The target is a PIN domain-containing protein from Bacillales.

Target sequence: MAERKSGEMKQYTIDTNVLRYKANSKAEPSHKKAAKLFWKQVIQEIQDGEAIIGVPQEVIRELKFQSSTLSPKENEHISDLLEPCQEVLPDLANINIEHKIREMSAYVRSEFTTVVDERKMEYPAVADSRILHAAYYSDSVLVTSNIKEFLLYPLLFDDWNRLYDLLNKEYVNIPTELYQEIHKDPFFKSLLSDFHGLNQAIEDNEQPDT

Starting antibody Fv, numbered sequentially along each chain: VH: EVQLQQSGPELVKPGASVKMSCKASGYTLIDQNMHWVKQKPGQGLEWIGYINLVFGVTKYNEKFKGKATLTSDKSSSTAYMELSSLTSEDSAVYYCARAVNSIYWGQGTLVTVSA VL: DIVMTQSPATLSVTPGDRVSLSCRASQSIGKFLHWYRQKSHESPRLLIKYASQLESGIPSRFSGSGSGSDFTLSINSVEPEDVGVYYCQNAYKYPRTFGSGTKLEIK

Predicted complex (target, then binder):
């Protein structure tokens, strides 16, 4: 696996809690501190031209539905945080890709459970699958506090440091031997090939009409 | 491409109120912060505030609290600004601007306050 | 509020000249500074974001530099279409604040 080079444009894709832990005055103090440190780092990278933050459409949908139950100050903080962010396109409510992501996650969880038990992989919900897909489509580092829901994500790439644990302030990587074992598995290869094919079809259909 | 279309010029009397609009056209799933900026004739730019078109949240420059009121209609992607208790100091061009990925400006609404 | 001070107020130049416009913030704003140009009877247009990042579609003769409290917009070869008023904007804190502008004129 290759490590991402320092100084190249880095794309982050964030989930809802990356915003909520920063904005919520009642957030667990350690979670809020972790979110503050991440935002400070990323804002520095943005102003230096080294990073872009992407926000998945699913995260915007979640925030919109939550807005009526959040305090006015929390909604204001979220609005401020979203200002430097970019919307991730295309529309990611694609049932075939969502199914494929969940199928791949279920397969890895079932067939390699002993090897990944320290990181108890979870079966991702539909919302998590959409967020994962947005990150993949934008070739991003995925930033989350819900690592177990996203352990498939590093397996979709051939380089390091794709999944960032907000709370522990560290990248989560699949151990090399396990990565190689999973990628040699014929059925996983077939699922991954299907996944790439589905994504290629989306990319072809989303070209601008200009 | 996102375009911002503002309502036409207004000629109003001192003490009255005026309400102007800014409509986003073009496709967008996220109608984020719509900013408003004042420019008096031959002068610089003054930030009034923003309204978030998705969440309905407003933020005001303290100088314009009580003078400007920002509202929106989510179904039509339209932001509104109402100016109250108009005086000659309110005669200006008022711009809306959107800061999503880049900064796009409307064409401006001229408000003239004249007795 | 962060006060943005621009100089000079007016700059009269000949096409082809290299020019520099200055902007100073009353406190450190990092690189959270944007530059706009406003042509006569038009709305402002973003030229440079985050002090030095040229906006898509803006000619490469424009460049920005600076960090903290002192910023410079440079035009390495002025063209007649560059006439207008140039504003810097604090993008670090609310309220957003603008400089008073530098008017660029052709002799």
């Amino acid at each position: 696996m290759a490590e991402r080079k320092s100084g190249e444009m880095k794309q982050y894709t964030i989930d809802t809690n990356v915003l909520r832990y920063k904005a919520n005055s009642k957030a667990e103090p350690s979670h809020k501190k972790a979110a503050k440190l991440f935002w400070k780092q990323v804002i520095q990278e943005i102003q230096d031209g080294e990073a872009i933050i992407g926000v998945p459409q699913e995260v915007i949908r979640e925030l919109k539905f939550q807005s009526s139950t959040l305090s006015p100050k929390e909604n204001e903080h979220i609005s401020d945080l979203l200002e430097p962010c970019q919307e991730v396109l295309p529309d990611l409510a694609n049932i075939n890709i969502e199914h494929k992501i969940r199928e791949m996650s279920a397969y890895v969880r079932s067939e390699f459970t002993t090897v990944v038990d320290e990181r108890k992989m979870e079966y991702p919900a539909v919302a998590d699958s959409r967020i994962l897909h947005a990150a993949y489509y934008s070739d991003s580092v995925l930033v989350t506090s819900n690592i177990k829901e996203f352990l498939l994500y590093p397996l979709l790439f051939d380089d390091w440091n794709r999944l960032y644990d907000l709370l522990n302030k560290e990248y989560v990587n699949i151990p090399t031997e396990l990565y190689q074992e999973i990628h040699k598995d014929p059925f996983f290869k077939s699922l991954l090939s299907d996944f790439h094919g589905l994504n290629q079809a989306i990319e072809d259909n989303e070209q601008p009409d200009t | 491409e996102v375009q911002l279309q503002q309502s036409g010029p207004e000629l109003v009397k001192p003490g009255a109120s005026v309400k102007m609009s800014c409509k986003a056209s073009g496709y967008t799933l996220i109608d984020q912060n719509m900013h408003w900026v004042k420019q008096k004739p031959g002068q610089g730019l003054e930030w009034i505030g923003y309204i978030n078109l998705v969440f309905g949240v407003t933020k005001y420059n303290e100088k314009f609290k009580g003078k400007a009121t920002l509202t929106s209609d989510k179904s039509s992607s339209t932001a509104y600004m109402e100016l109250s208790s108009l005086t000659s100091e309110d005669s200006a061009v008022y711009y809306c601007a959107r800061a999503v990925n880049s900064i796009y400006w409307g064409q401006g609404t001229l408000v003239t306050v004249s007795a | 509020d962060i006060v943005m001070t621009q100089s000079p107020a007016t700059l009269s130049v000949t096409p082809g000249d290299r020019v520099s416009l200055s902007c100073r913030a009353s406190q450190s704003i990092g690189k959270f500074l944007h530059w706009y140009r406003q042509k006569s009877h038009e709305s402002p247009r973003l030229l440079i974001k985050y002090a030095s990042q040229l906006e898509s579609g803006i000619p490469s003769r424009f460049s920005g530099s600076g960090s903290g409290s002192d910023f410079t917009l440079s035009i390495n070869s002025v063209e007649p279409e560059d006439v207008g008023v140039y504003y810097c904007q604090n993008a670090y804190k609310y309220p957003r604040t603008f400089g008073s502008g530098t008017k660029l004129e052709i002799k």

All structures and binding effects described here were computed, not measured.

## Trial 1: VH 32 and VL 94

Carrying VH Gln32→Ile/VL Tyr94→Arg, the antibody was predicted to bind far worse than the starting Fv, which remained the working design. Both original residues had only grazed the target, whereas the isoleucine met target Ile60 and the arginine formed a salt bridge with target Asp80. Losses elsewhere may have outweighed these gains: VL Lys31 lost its bonds to target Gln47 and Asp48, and VH Asn101 left target Gln86.

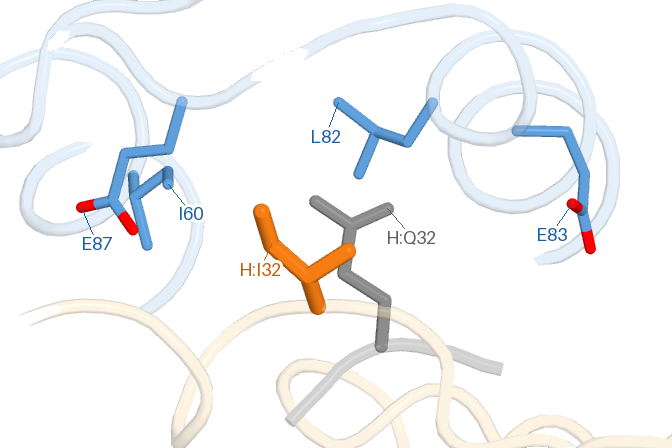
VH Gln32→Ile near target Ile60, Leu82 and Glu83, with the old side chain gray, the new one orange and target residues blue. Here and below, any dashes link polar atoms that lie close in one sampled model; some don't hold up in repeat predictions, and the text doesn't count them.

## Trial 2: VH 35 and 55

In modelled binding, the VH His35→Lys/VH Phe55→Gln variant fell far short of the working design and was dropped. The histidine had hydrogen-bonded to target Glu83, and the phenylalanine had rested against target Leu63, Ser67, Ile78 and Leu82. A polar amide may suit that largely hydrophobic patch poorly, but the variant could not be placed reliably on the target, leaving the explanation uncertain.

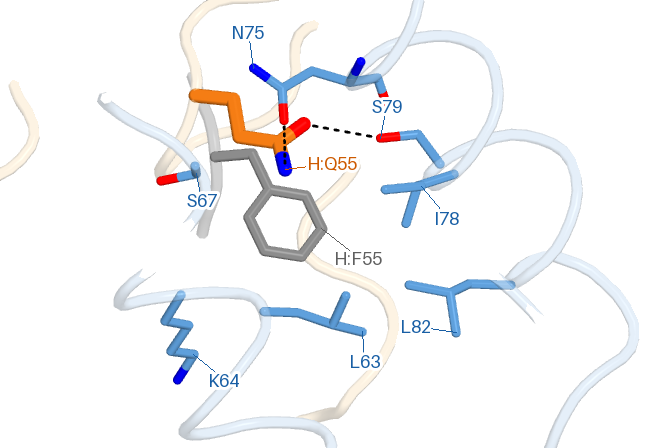
VH Phe55→Gln with target Leu63, Ser67, Ile78 and Leu82.

## Trial 3: VH 32 and 50

The VH Gln32→Tyr/VH Tyr50→Asn variant was expected to bind about as tightly as the working design, which stayed unchanged. The new tyrosine spread across target Ile60, Leu82, Cys85 and Gln86, but the shorter VH Asn50 gave up a hydrogen bond to target Asp80. VH Ile30, VH Lys59 and VH Asn101 also lost packing, so gains and losses plausibly cancelled.

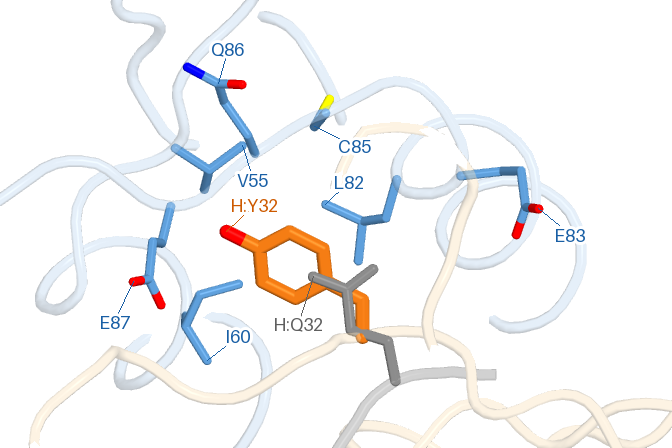
VH Gln32→Tyr with target Ile60, Leu82, Cys85 and Gln86.

## Trial 4: VH 31 and 100

VH Asp31→Phe/VH Val100→Gly was predicted to enhance affinity, and both substitutions entered the working design. Neither old residue had touched the target consistently. The phenylalanine displaced VH Ile30 from target Ile60 and also covered target Leu82, Cys85, Gln86 and Glu87, while the glycine merely brushed target Glu83. Elsewhere, VH Tyr27 reached target Leu89 and VL Arg96 formed a salt bridge with target Glu83. Burying nonpolar surface under a ring probably helped, although neither substitution was tested alone.

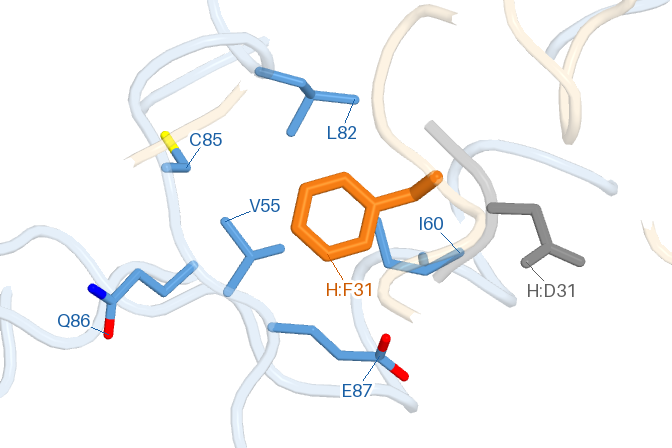
VH Asp31→Phe with target Ile60, Leu82 and Cys85, the old binder overlaid on the new pose.

## Trial 5: VH 57 and VL 96

With VH Val57→His/VL Arg96→Asn, the antibody was computed to bind worse than the working design, and the pair was discarded. The histidine kept valine's contact with target Glu76 and traded packing on target Asn75 for a hydrogen bond to target Ser79. The neutral asparagine lost the salt bridge to target Glu83, and VH Asn33 lost its bond to the target Ser79 backbone. These losses may have dominated.

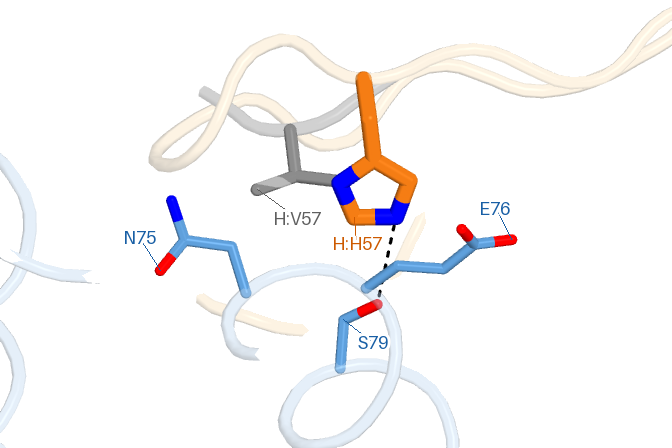
VH Val57→His with target Asn75, Glu76 and Ser79.

## Trial 6: VH 54 and 57

The VH Val54→Leu/VH Val57→Ser variant outperformed the working design in predicted binding and replaced it. The longer leucine stayed against target Lys64 and extended to target Ile60. The serine retained target Asn75, left target Glu76 and hydrogen-bonded to target Ser79. Farther away, VH Asn101 gained a hydrogen bond to target Gln86 as VL Tyr94 lost one to target Glu83. Extra hydrophobic reach and a compact hydroxyl could both have contributed.

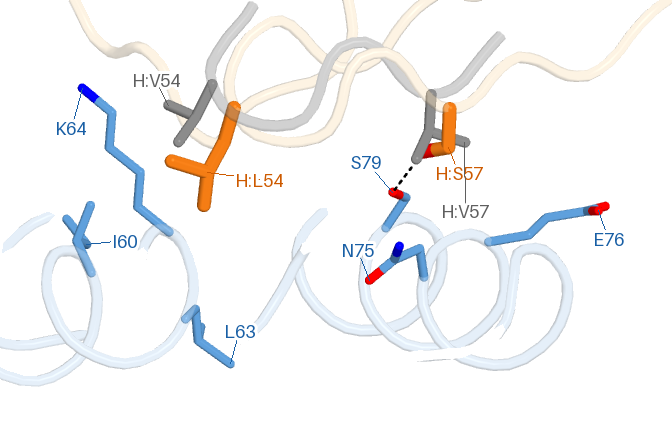
VH Val54→Leu/VH Val57→Ser with target Ile60, Lys64, Asn75 and Ser79.

## Trial 7: VH 52 and 57

One would have expected the VH Asn52→Leu/VH Ser57→Ala variant to bind far more weakly than the working design, so it was set aside. Leucine lay against target Ser79 as asparagine had. Alanine still touched target Asn75 but lacked the hydroxyl that bonded to target Ser79, and VH Asn101 lost its hydrogen bond to target Gln86. This suggested that the hydroxyl mattered, though the leucine may have carried its own cost.

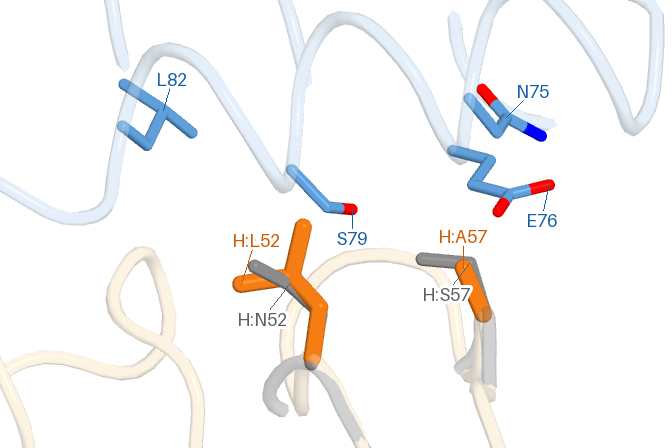
VH Asn52→Leu/VH Ser57→Ala with target Asn75 and Ser79.

## Trial 8: VH 31 and VL 30

VH Phe31→Asp/VL Gly30→Ile was predicted to reduce affinity sharply, and the working design stood. Restoring aspartate removed the ring's broad packing, including target Val55, Ile60 and Leu82, and put a negative charge beside target Glu83. The new isoleucine settled against target Gln47, which glycine had only skimmed, but VL Gln53 lost its bond to that residue's backbone. Lost burial and charge repulsion were likely contributors, even though VH Ile30 covered part of the vacated surface.

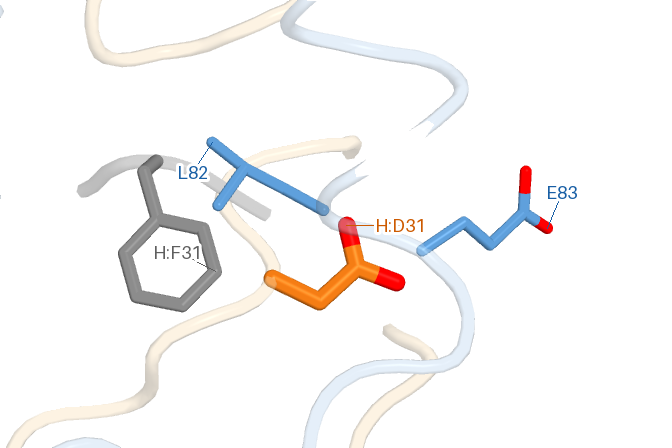
VH Phe31→Asp with target Leu82 and Glu83, the old binder overlaid on the new pose.

## Trial 9: VH 29 and 55

Carrying VH Leu29→Ser/VH Phe55→Leu, the antibody was modelled to bind better than the working design, and both substitutions were kept. Serine preserved the contact with target Glu87. VH Leu55 held target Leu63, Asn75 and Ile78 while exchanging target Ser67 for Ser79. VH Asn33 and VH Ser57 gained packing on target Ser79 and Glu76, respectively, perhaps because a smaller hydrophobic neighbor let them sit closer to the helix.

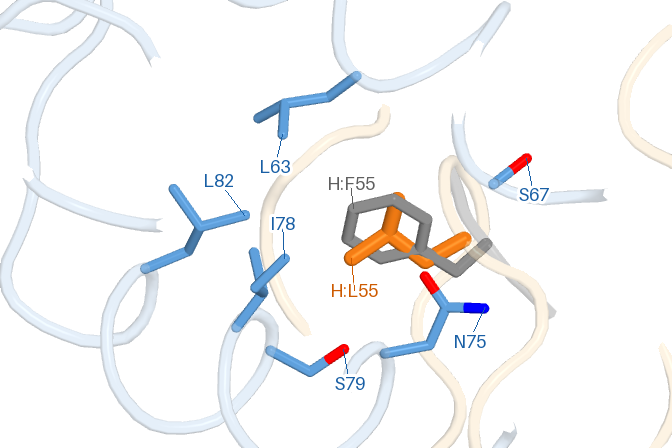
VH Phe55→Leu with target Leu63, Asn75, Ile78 and Ser79.

## Trial 10: VH 101 and VL 50

The VH Asn101→Gln/VL Tyr50→Gly variant underperformed the working design in computed binding and was not kept. Glutamine maintained packing on target Gln86 and added hydrogen bonds to it and to the target Pro84 backbone. Glycine, however, had nothing to replace the ring that covered target Ile46 and Gln47, and VL Lys31 lost its backbone bond to target Gln47. The VL losses apparently counted for more.

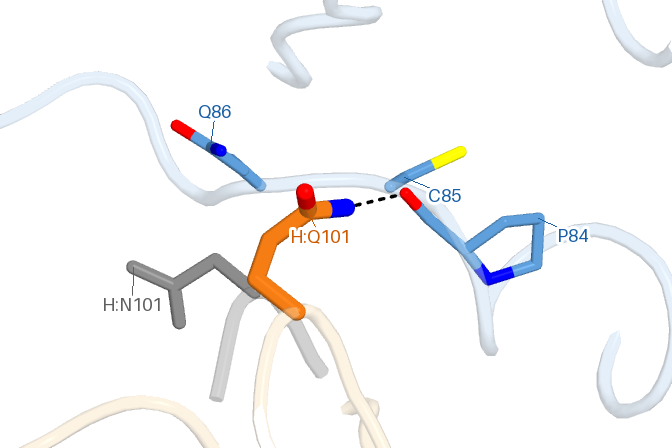
VH Asn101→Gln with target Pro84, Cys85 and Gln86.

## Trial 11: VH 101 and VL 32

The VH Asn101→Val/VL Phe32→Leu variant was expected to bind roughly as tightly as the working design and was not adopted. Valine took over asparagine's packing on target Gln86, while leucine kept phenylalanine's contact with target Gln47 but not Ile43. VL Arg96 gained a salt bridge to target Glu83, which may have offset that loss.

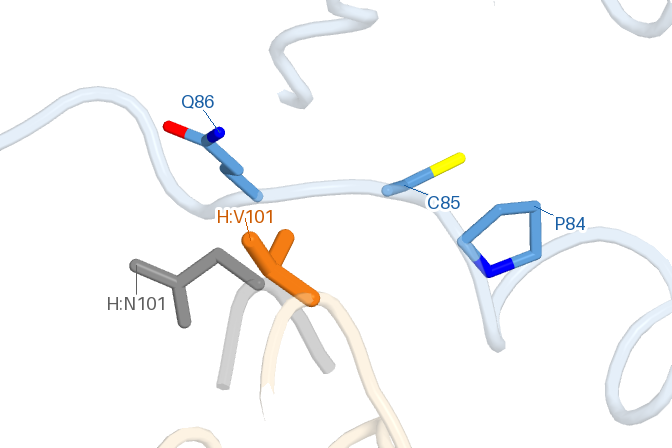
VH Asn101→Val with target Pro84, Cys85 and Gln86.

## Trial 12: VH 55 and 57

VH Leu55→Phe/VH Ser57→His was predicted to lower affinity greatly, leaving the working design in place. Phenylalanine reached target Ser67 and Leu70 but left Ser79. Histidine touched only target Glu76, forfeiting serine's hydrogen bonds to target Ser79 and the target Asn75 backbone. VH Asn33 and VH Leu54 lost packing too, suggesting that the added bulk disturbed the local fit.

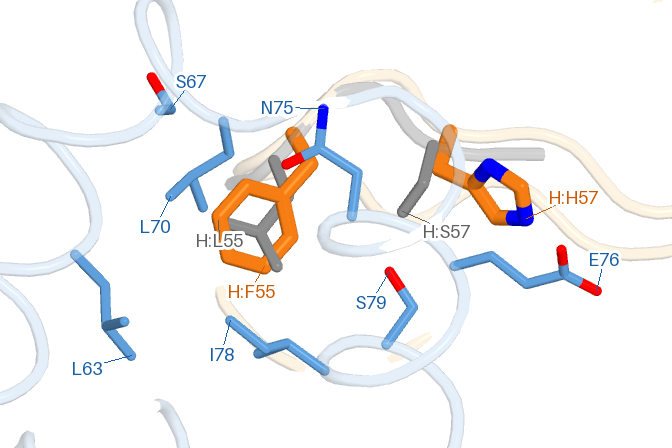
VH Leu55→Phe/VH Ser57→His with target Leu70, Asn75, Glu76 and Ser79.

## Trial 13: VH 59 and VL 53

With VH Lys59→Tyr/VL Gln53→Ser, the antibody was computed to bind far worse than the working design, and the pair was rejected. Tyrosine still touched target Glu76 but, being uncharged, could not replace lysine's salt bridges to target Glu76 and Asp80. The short serine lost glutamine's hydrogen bonds to the backbone of target Ile46 and Gln47, along with its contact with target Gly49. Either substitution could have been responsible.

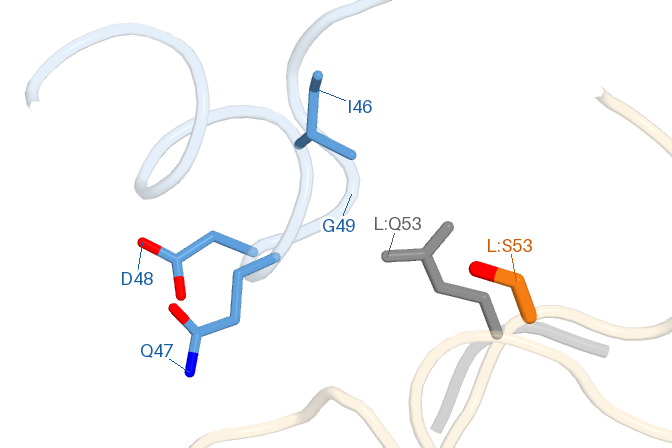
VL Gln53→Ser with target Ile46, Gln47 and Gly49.

## Trial 14: VH 55 and VL 50

In predicted binding, the VH Leu55→Glu/VL Tyr50→Ser variant trailed far behind the working design and was dropped. Leucine had covered target Leu63 and Ile78, and tyrosine had covered target Ile46 and Gln47. Burying a charge is generally costly, and serine offers little packing surface, but no dependable model of the complex emerged to support either explanation.

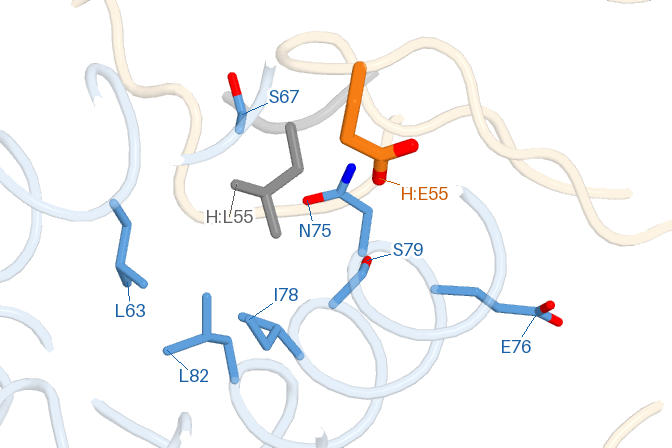
VH Leu55→Glu with target Leu63, Ile78 and Leu82.

## The resulting design

The best design came from trial 9. It carried VH Leu29→Ser/VH Asp31→Phe/VH Val54→Leu/VH Phe55→Leu/VH Val57→Ser/VH Val100→Gly and was predicted to bind far better than the starting Fv, with a confidently modelled interface.

Final sequence: VH: EVQLQQSGPELVKPGASVKMSCKASGYTSIFQNMHWVKQKPGQGLEWIGYINLLLGSTKYNEKFKGKATLTSDKSSSTAYMELSSLTSEDSAVYYCARAGNSIYWGQGTLVTVSA VL: DIVMTQSPATLSVTPGDRVSLSCRASQSIGKFLHWYRQKSHESPRLLIKYASQLESGIPSRFSGSGSGSDFTLSINSVEPEDVGVYYCQNAYKYPRTFGSGTKLEIK

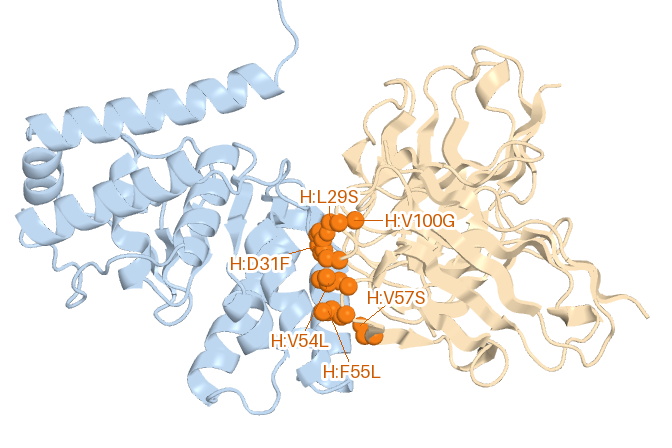
The final complex, with the target pale blue, the antibody pale orange and substituted side chains as orange spheres.

Because substitutions came in pairs, preferences at single positions remain inferences. The predictions favored hydrophobic cover for target Ile60, Leu63, Ile78 and Leu82, supplied by an aromatic ring at VH 31 and leucines at VH 54 and 55. Along the helix's polar surface, they favored a small hydroxyl at VH 57 for target Ser79 and a positive charge at VH 59 for target Glu76 and Asp80, with VH Asn33 and VH His35 hydrogen-bonding to target Glu83. Around target Ile46 to Asp48, they favored keeping the ring of VL Tyr50, the long amide of VL Gln53 and the contacts of VL Lys31. VH 101 and VL 32 appeared more tolerant.

The predictions disfavored variants with an acid at VH 31, a polar or charged residue at VH 55, histidine or alanine at VH 57, or shortened side chains at VL 50 and 53. They also showed that a new contact is best judged alongside whatever is lost elsewhere in the interface.